The target was an Aha1 domain protein from Actinomycetes.

Target sequence: MSKNFEIEREVVLSATPEQVFAAVTDGLGGWLFPGSPPPADGTPDESGTRALVWDAPNHLHTRTDGEDGWFNALEHVIEARDGGTTVVRYVHSGVFADDWDTQFDAAGKHTDFYLHSLGQYLEHFAGRPVTYVAAPGTEASQFPGAVDKLHAALGLTSGSEPGDKITLDVPGLAPVEGEVDYLEGQFVGIRTADSLLRFYAREPWGMPVAAAHHVFAEDADAEAITKAWNAWLDGVYA

Starting minibinder sequence: MKLIIEKLKKSIPGLDDSKVSDDEANISAKNSKGEMIFGRARYNKDDKKIYLKMFYRGQPQAPAFSNTEKLEEYLKRILKNA

Predicted complex (target, then binder):
């Protein structure tokens, strides 16, 4: 059933409006995915995405159109507050042509984790060069119990909470030492001295687990890190 | 669905597939920036459209396409533009 959706959030970030605008345009790879913004003048990029509003650093509104009225749009309204923080009003809108309830649930929950990760990036890693690592789990990780296996493999228990210290051995990497920064529902975030490690268990939405990590270490080897996390996930979901 | 996947794989060499049935298939690919695109395509015989459920740029997206060519064009755009 094709139907419009809208997801609206408001977040307070420890950053300037200029830092926020940079993070949602040139800095996406530090907290979300590697990507480039569409041209500021409203010319569509290669994906067909265009800026409807590019008012740096106050307002960004982008949109992609498809067939039969389908669209996907993101809007950020950015406003400085007294005391050096910035409020962002975030709107994600569009159409889900299929499986609306499942897609709406997924979008809301991912938005919460992504906006949390934006805050972590801005506070701890803003402006640093980043290596992005995408390591998907196999199809075995798309069935009930996948998040429980992820928690067990990370050493998380029912008593675990954000702020907890964590150590993890990943063959092929130096020992991971960090702090849990997000532990909600299907998602786990671990912040280390030089990384945001983002784990997404997506079985409620029919998708495999994903490890999508942002590595700020200067000499990061993306291929080696990806291989290590793929092997780790293969072991978890064997 | 086999014919749809066959045409896509000819045009998108890095595209993988699994669990292909008469009307559904899983697809996956990695874009030029290293982002893994994972999705499930469904052909609806009643309206003759192809429905895609996927994650792209960190978000779930569920577009529909009037034919295989339109789906192919979409996938090429998102895999090229990270």
């Amino acid at each position: 059933m094709s139907k419009n959706f809208e997801i609206e959030r408001e977040v307070v970030l420890s950053a300037t409006p200029e830092q926020v605008f940079a993070a949602v345009t040139d800095g996406l790879g530090g907290w979300l995915f590697p990507g480039s913004p569409p041209p500021a003048d409203g010319t569509p990029d290669e994906s067909g995405t265009r800026a409807l509003v590019w008012d740096a650093p106050n307002h960004l509104h982008t949109r992609t159109d498809g067939e039969d009225g389908w669209f996907n749009a993101l809007e950020h309204v950015i406003e400085a507050r007294d005391g050096g923080t910035t409020v962002v009003r975030y709107v994600h809108s569009g159409v889900f042509a299929d499986d609306w309830d499942t897609q709406f649930d997924a979008a809301g929950k991912h938005t919460d984790f992504y906006l949390h990760s934006l805050g972590q990036y801005l506070e701890h890693f803003a402006g640093r060069p980043v290596t992005y690592v995408a390591a998907p789990g196999t199809e075995a990780s798309q069935f009930p119990g996948a998040v429980d296996k992820l928690h067990a493999a990370l050493g998380l228990t029912s008593g675990s909470e954000p702020g907890d210290k964590i150590t993890l051995d990943v063959p092929g990497l130096a020992p991971v030492e960090g702090e849990v920064d997000y532990l909600e529902g299907q998602f786990v975030g671990i912040r280390t001295a030089d990384s945001l490690l983002r784990f997404y268990a997506r079985e409620p939405w029919g998708m495999p687990v994903a490890a999508a990590h942002h590595v700020f270490a200067e000499d990061a080897d993306a291929e080696a890190i990806t291989k290590a996390w793929n092997a780790w996930l293969d072991g978890v979901y064997a | 669905m086999k014919l749809i996947i066959e045409k896509l794989k000819k045009s998108i060499p890095g595209l993988d597939d699994s669990k292909v049935s008469d009307d559904e298939a899983n697809i996956s690919a990695k874009n030029s920036k290293g982002e893994m695109i994972f999705g499930r395509a469904r052909y609806n015989k009643d309206d003759k459209k192809i429905y895609l459920k996927m994650f792209y740029r960190g978000q779930p997206q569920a577009p529909a396409f009037s034919n295989t060519e339109k789906l192919e064009e979409y996938l090429k755009r998102i895999l090229k533009n990270a």

Every structure and binding outcome described here was computed rather than measured.

After F38Y/Y51T/A62D/R77Q, the binder was predicted to bind more loosely than the starting design. Y51 had rested against target A97 and D98, but the smaller threonine found no steady partner, and Q77 only grazed target E46 and S47, where arginine had packed. A62 had made a backbone-to-backbone hydrogen bond with target A97; aspartate made other hydrogen bonds but put a charge beside target F96. Y38 added a contact with target P136. The lost packing and the new charge were both plausible costs, and the starting design remained the current lead.

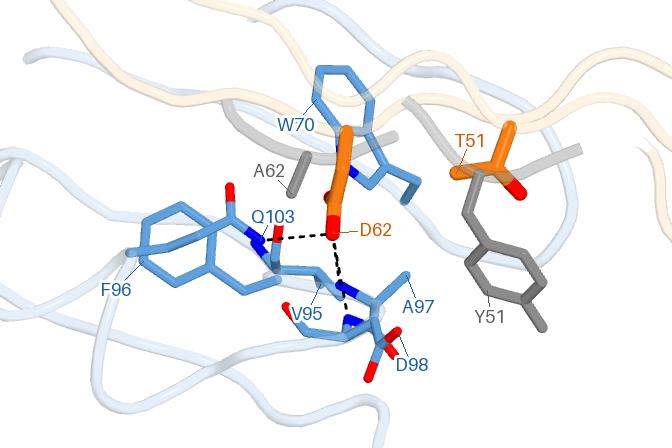
Binder mutations A62D and Y51T near target W70, F96, A97 and D98, with old side chains gray, new ones orange and target residues blue. Each close-up shows one of several predicted models, with close polar atoms joined by dashes; the text counts only contacts that most of the models share.

The modeled complex suggested that K30H/K53Y, versus the current lead, loosened binding greatly. K30 had only brushed target A134, so histidine had little to lose there. K53, however, had lain against target D99 and Q103 and formed a salt bridge with D99. Tyrosine touched target Q103 and M207 but had no positive charge to offer the aspartate, probably the costlier change.

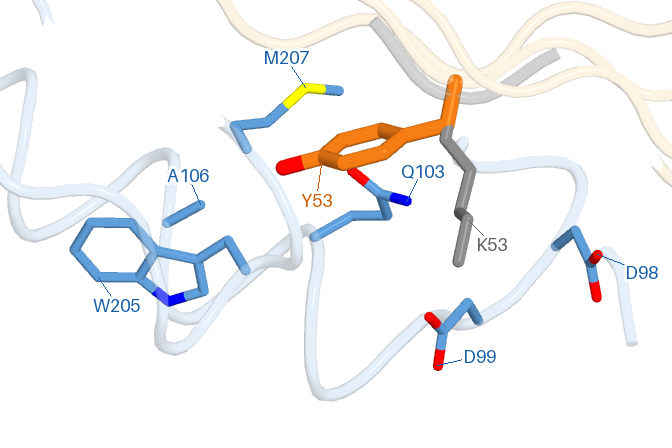
Binder mutation K53Y among target D99, Q103 and M207.

Next came R57F/R77I, and the result was a looser predicted binder than the current lead. Phenylalanine kept the contact of R57 with target F33, while isoleucine at 77 held target S47 but lost E46. Elsewhere, some contacts formed and others lapsed, including the hydrogen bond from binder N26 to target E139. Replacing both arginines with hydrophobic residues may have suited the target's acidic D45 and E46 loop poorly.

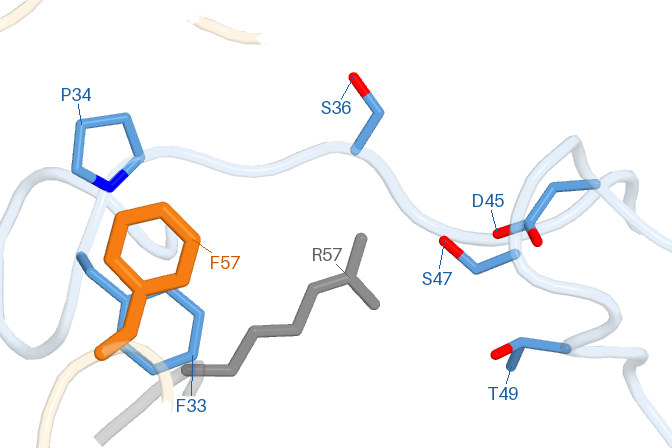
Binder mutation R57F near target F33, D45 and S47.

The predicted consequence of K49M/K53Q/F65I/S66A was greatly weakened binding. The binder could not be placed reliably on the target, so only the old contacts offered clues. K49 and K53 had formed salt bridges with target D68 and D99, and S66 had hydrogen-bonded to target E67, which F65 only skimmed. Removing these partners for acidic residues was a likely cause, though no single mutation could be blamed.

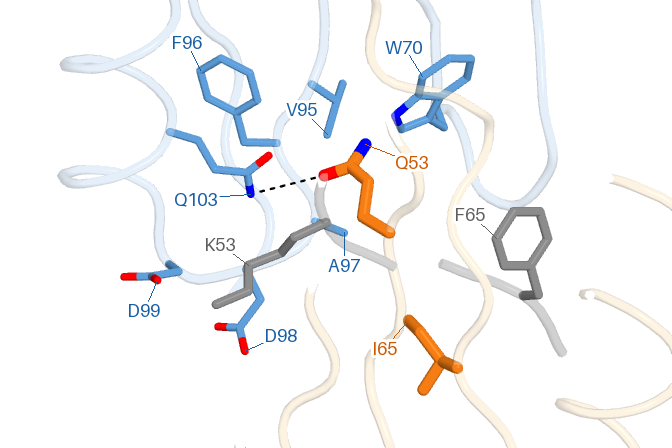
Binder mutations K53Q and F65I, with target W70, D99 and Q103.

After Y51N/F65I, the binder was expected to bind far more loosely, and its position on the target was again uncertain. Asparagine lacked the broad ring that Y51 had laid against target A97 and D98. F65 had hardly met the target, so any cost of isoleucine may have arisen within the binder's own fold.

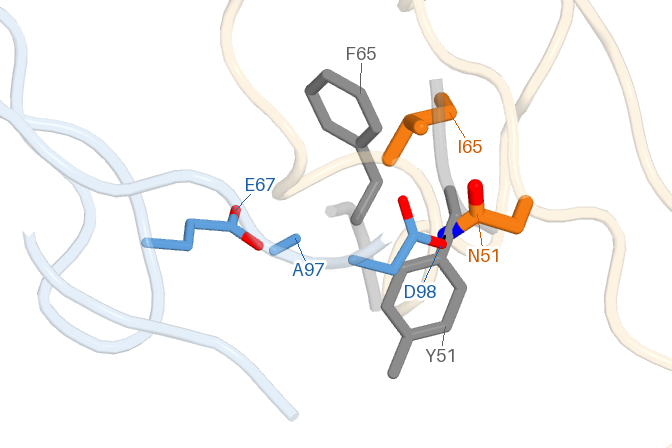
Binder mutations Y51N and F65I, with target E67, A97 and D98.

Modeling suggested that M54L/K70R tightened binding relative to the current lead. K70, on the binder's second helix, had simply leaned on target E67; arginine kept that contact and added a salt bridge, a pairing to which its flat, charged tip is well suited. Position 54 stayed marginal to the interface. The new bridge was the likelier explanation, although it was not tested alone and the hydrogen bonds from binder S18 and N26 to target E139 disappeared. This design became the current lead, carrying both mutations forward.

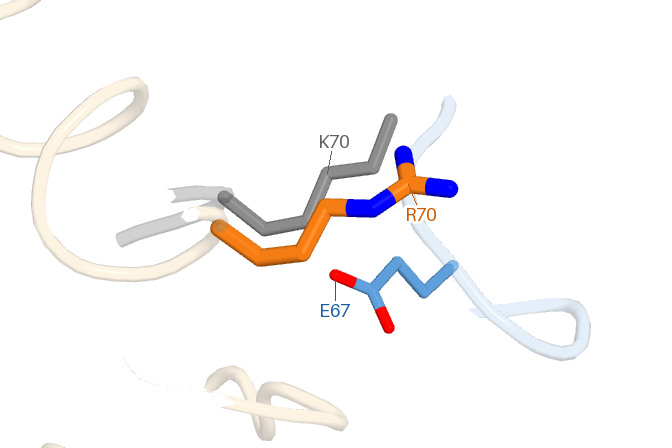
Binder mutation K70R beside target E67.

The next design carried K33S/M36L and was computed to bind about as tightly as the current lead. Neither lysine nor serine at loop position 33 held a steady target contact, and leucine sat against target P136 as methionine had. Around target E139, hydrogen bonds from binder S18 and N26 returned while a salt bridge from K19 was lost, perhaps an even trade. The design was not kept.

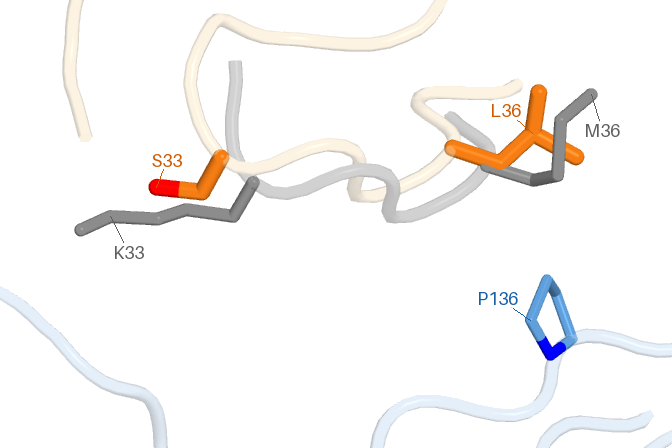
Binder mutations M36L and K33S, with target P136.

The modeled consequence of N26L/M36L/F38Q/P63M was strengthened binding. L36 still met target P136, Q38 kept target P208 while giving up P136, and L26 only grazed the surface. M63 took over proline's contact with target W70, where a long, flexible side chain may have fitted the ring better. Elsewhere, binder S18 and K30 gained hydrogen bonds to target E139 and the A134 backbone, respectively, while K19 lost its salt bridge. The contacts singled out no mutation, and all four passed into the new current lead.

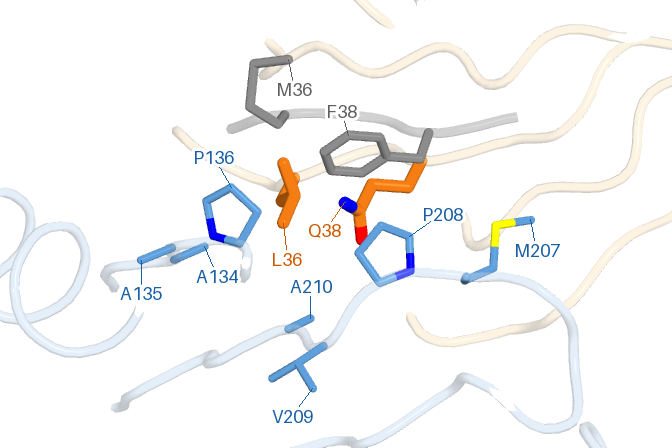
Binder mutations F38Q and M36L near target A134, P136 and P208.

After K33S/R57Q, the binder was predicted to bind much as before. In the current lead, R57 lay against target F33, formed a salt bridge with D45 and hydrogen-bonded to S47 and T49. Glutamine retained only the F33 contact, while binder S33 added a hydrogen bond to the backbone of target P34. Either that bond compensated or arginine's polar contacts were worth little. Neither mutation was adopted.

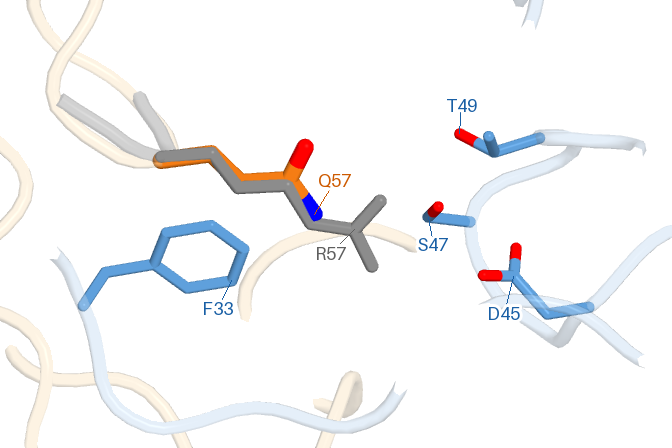
Binder mutation R57Q near target F33, D45, S47 and T49.

The modeled complex indicated that L26V/Q38E/R57N/R70E loosened binding sharply. Glutamate at 70 replaced the salt bridge to target E67 with a negative charge close to both E67 and D68, making repulsion a likely contributor. Packing thinned as well: E38 lost target P208, the short N57 scarcely reached target F33, and V26 had no steady contact. These losses could not be weighed separately.

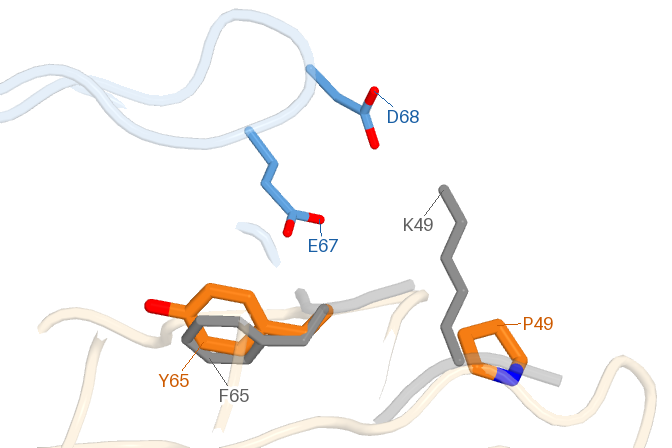
Binder mutations K49P and F65Y, laid onto the earlier design's pose, near target E67 and D68.

That passage ran one design ahead: before L26V/Q38E/R57N/R70E came K49P/F65Y, also made from the current lead and also predicted to bind far more loosely, with no dependable placement on the target. Proline removed the charge that had paired K49 with target D68 and, lacking a backbone amide hydrogen, may have disturbed its strand. F65 had only skimmed target E67, so the contacts could not say what tyrosine contributed. Neither K49P/F65Y nor the subsequent L26V/Q38E/R57N/R70E was carried forward.

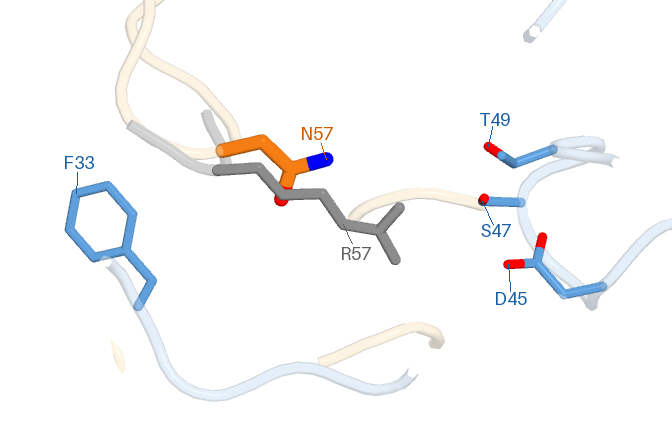
Binder mutation R57N near target F33, D45, S47 and T49.

The computed consequence of S32K/R57Q was essentially preserved binding. Binder loop position 32 had no steady target contact as either serine or lysine. Q57 again kept target F33 while surrendering D45, S47 and T49, this time with no new bond to compensate. That strengthened the inference that arginine's polar contacts added little, as often happens where water competes for the same groups. The current lead stood.

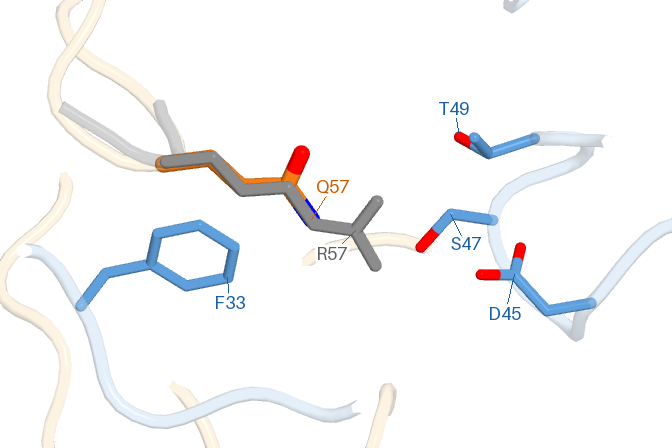
Binder mutation R57Q, with target F33, D45, S47 and T49.

After K30F/R57Q, the binder was again expected to bind about as before. K30 had hydrogen-bonded to the backbone of target A134, and phenylalanine packed against that residue instead, while Q57 stayed on target F33. Since R57Q had appeared harmless alongside other mutations, position 30 seemed to accept either kind of contact. The design was set aside.

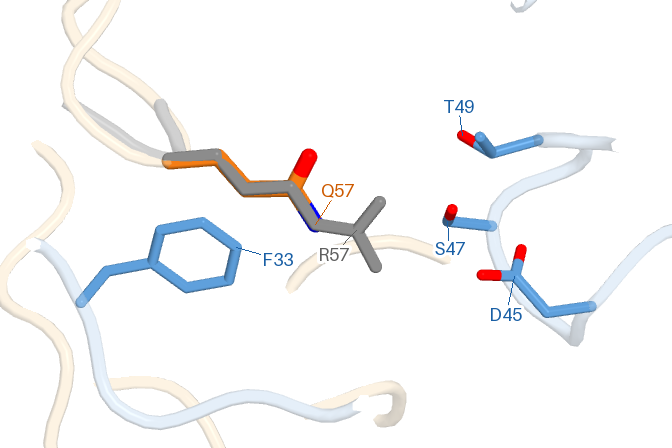
Binder mutation R57Q beside target F33, D45, S47 and T49.

Modeling suggested that K33R/R57E/P60V/A62L, versus the current lead, loosened binding greatly, leaving no trustworthy arrangement of the complex. P60 had nestled against target A106 and A107, and A62 had sat against target F96 and D98 with its backbone bonded to W70 and A97. Valine and the bulkier leucine may have disrupted that close fit. R57E also put an acid where arginine had paired with target D45, so several causes were possible.

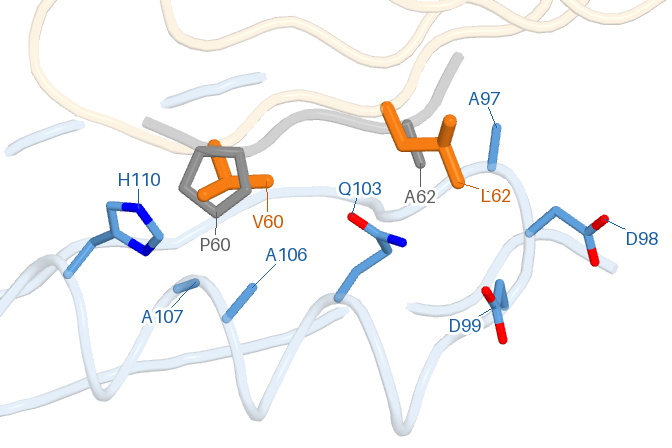
Binder mutations A62L and P60V near target A97, D98, A106 and A107.

With Q38L/F55Y, the resulting design was about as tight a predicted binder as the current lead. Leucine touched target P208 as glutamine had, suggesting that the amide was dispensable. Tyrosine preserved the contacts of F55 with target H110, R202 and M207, its hydroxyl bringing no evident gain. Neither mutation was kept.

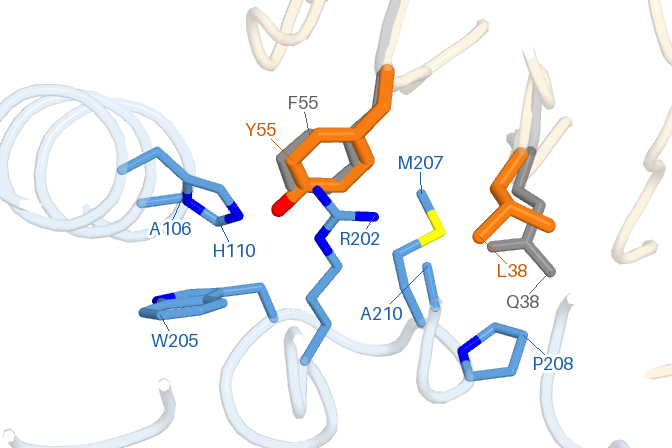
Binder mutations F55Y and Q38L among target H110, R202, M207 and P208.

The best design overall carried N26L/M36L/F38Q/M54L/P63M/K70R. It was predicted to bind far more tightly than the start, with a confidently modeled interface.

Final sequence: MKLIIEKLKKSIPGLDDSKVSDDEALISAKNSKGELIQGRARYNKDDKKIYLKLFYRGQPQAMAFSNTERLEEYLKRILKNA

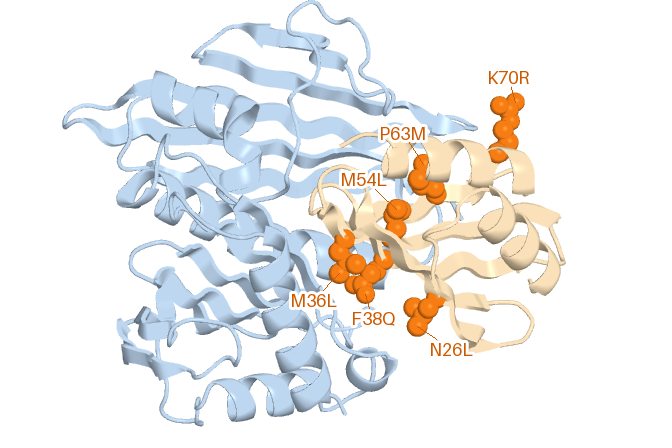
The whole final complex, with the target pale blue, the binder pale orange and side chains that differ from the start as orange spheres.

The predictions favored positive side chains facing the target's acidic residues: binder K49 at D68, K53 at D99 and R70 at E67. They also favored an aromatic Y51 against target A97 and D98, compact P60 and A62 on the strand that hydrogen-bonded to the target, and keeping F65 despite its slight contact. The best design placed M63 against target W70 and L36 against target P136. There was room for phenylalanine or tyrosine at binder position 55, glutamine or leucine at 38, and arginine or glutamine at 57, while positions 30, 32 and 33 appeared tolerant. Because mutations always came in groups, these preferences remained inferences. The predictions argued against removing the lysines at binder positions 49 and 53, shrinking 51, enlarging 62, replacing R77, or presenting negative charge to target D45, E67 and D68.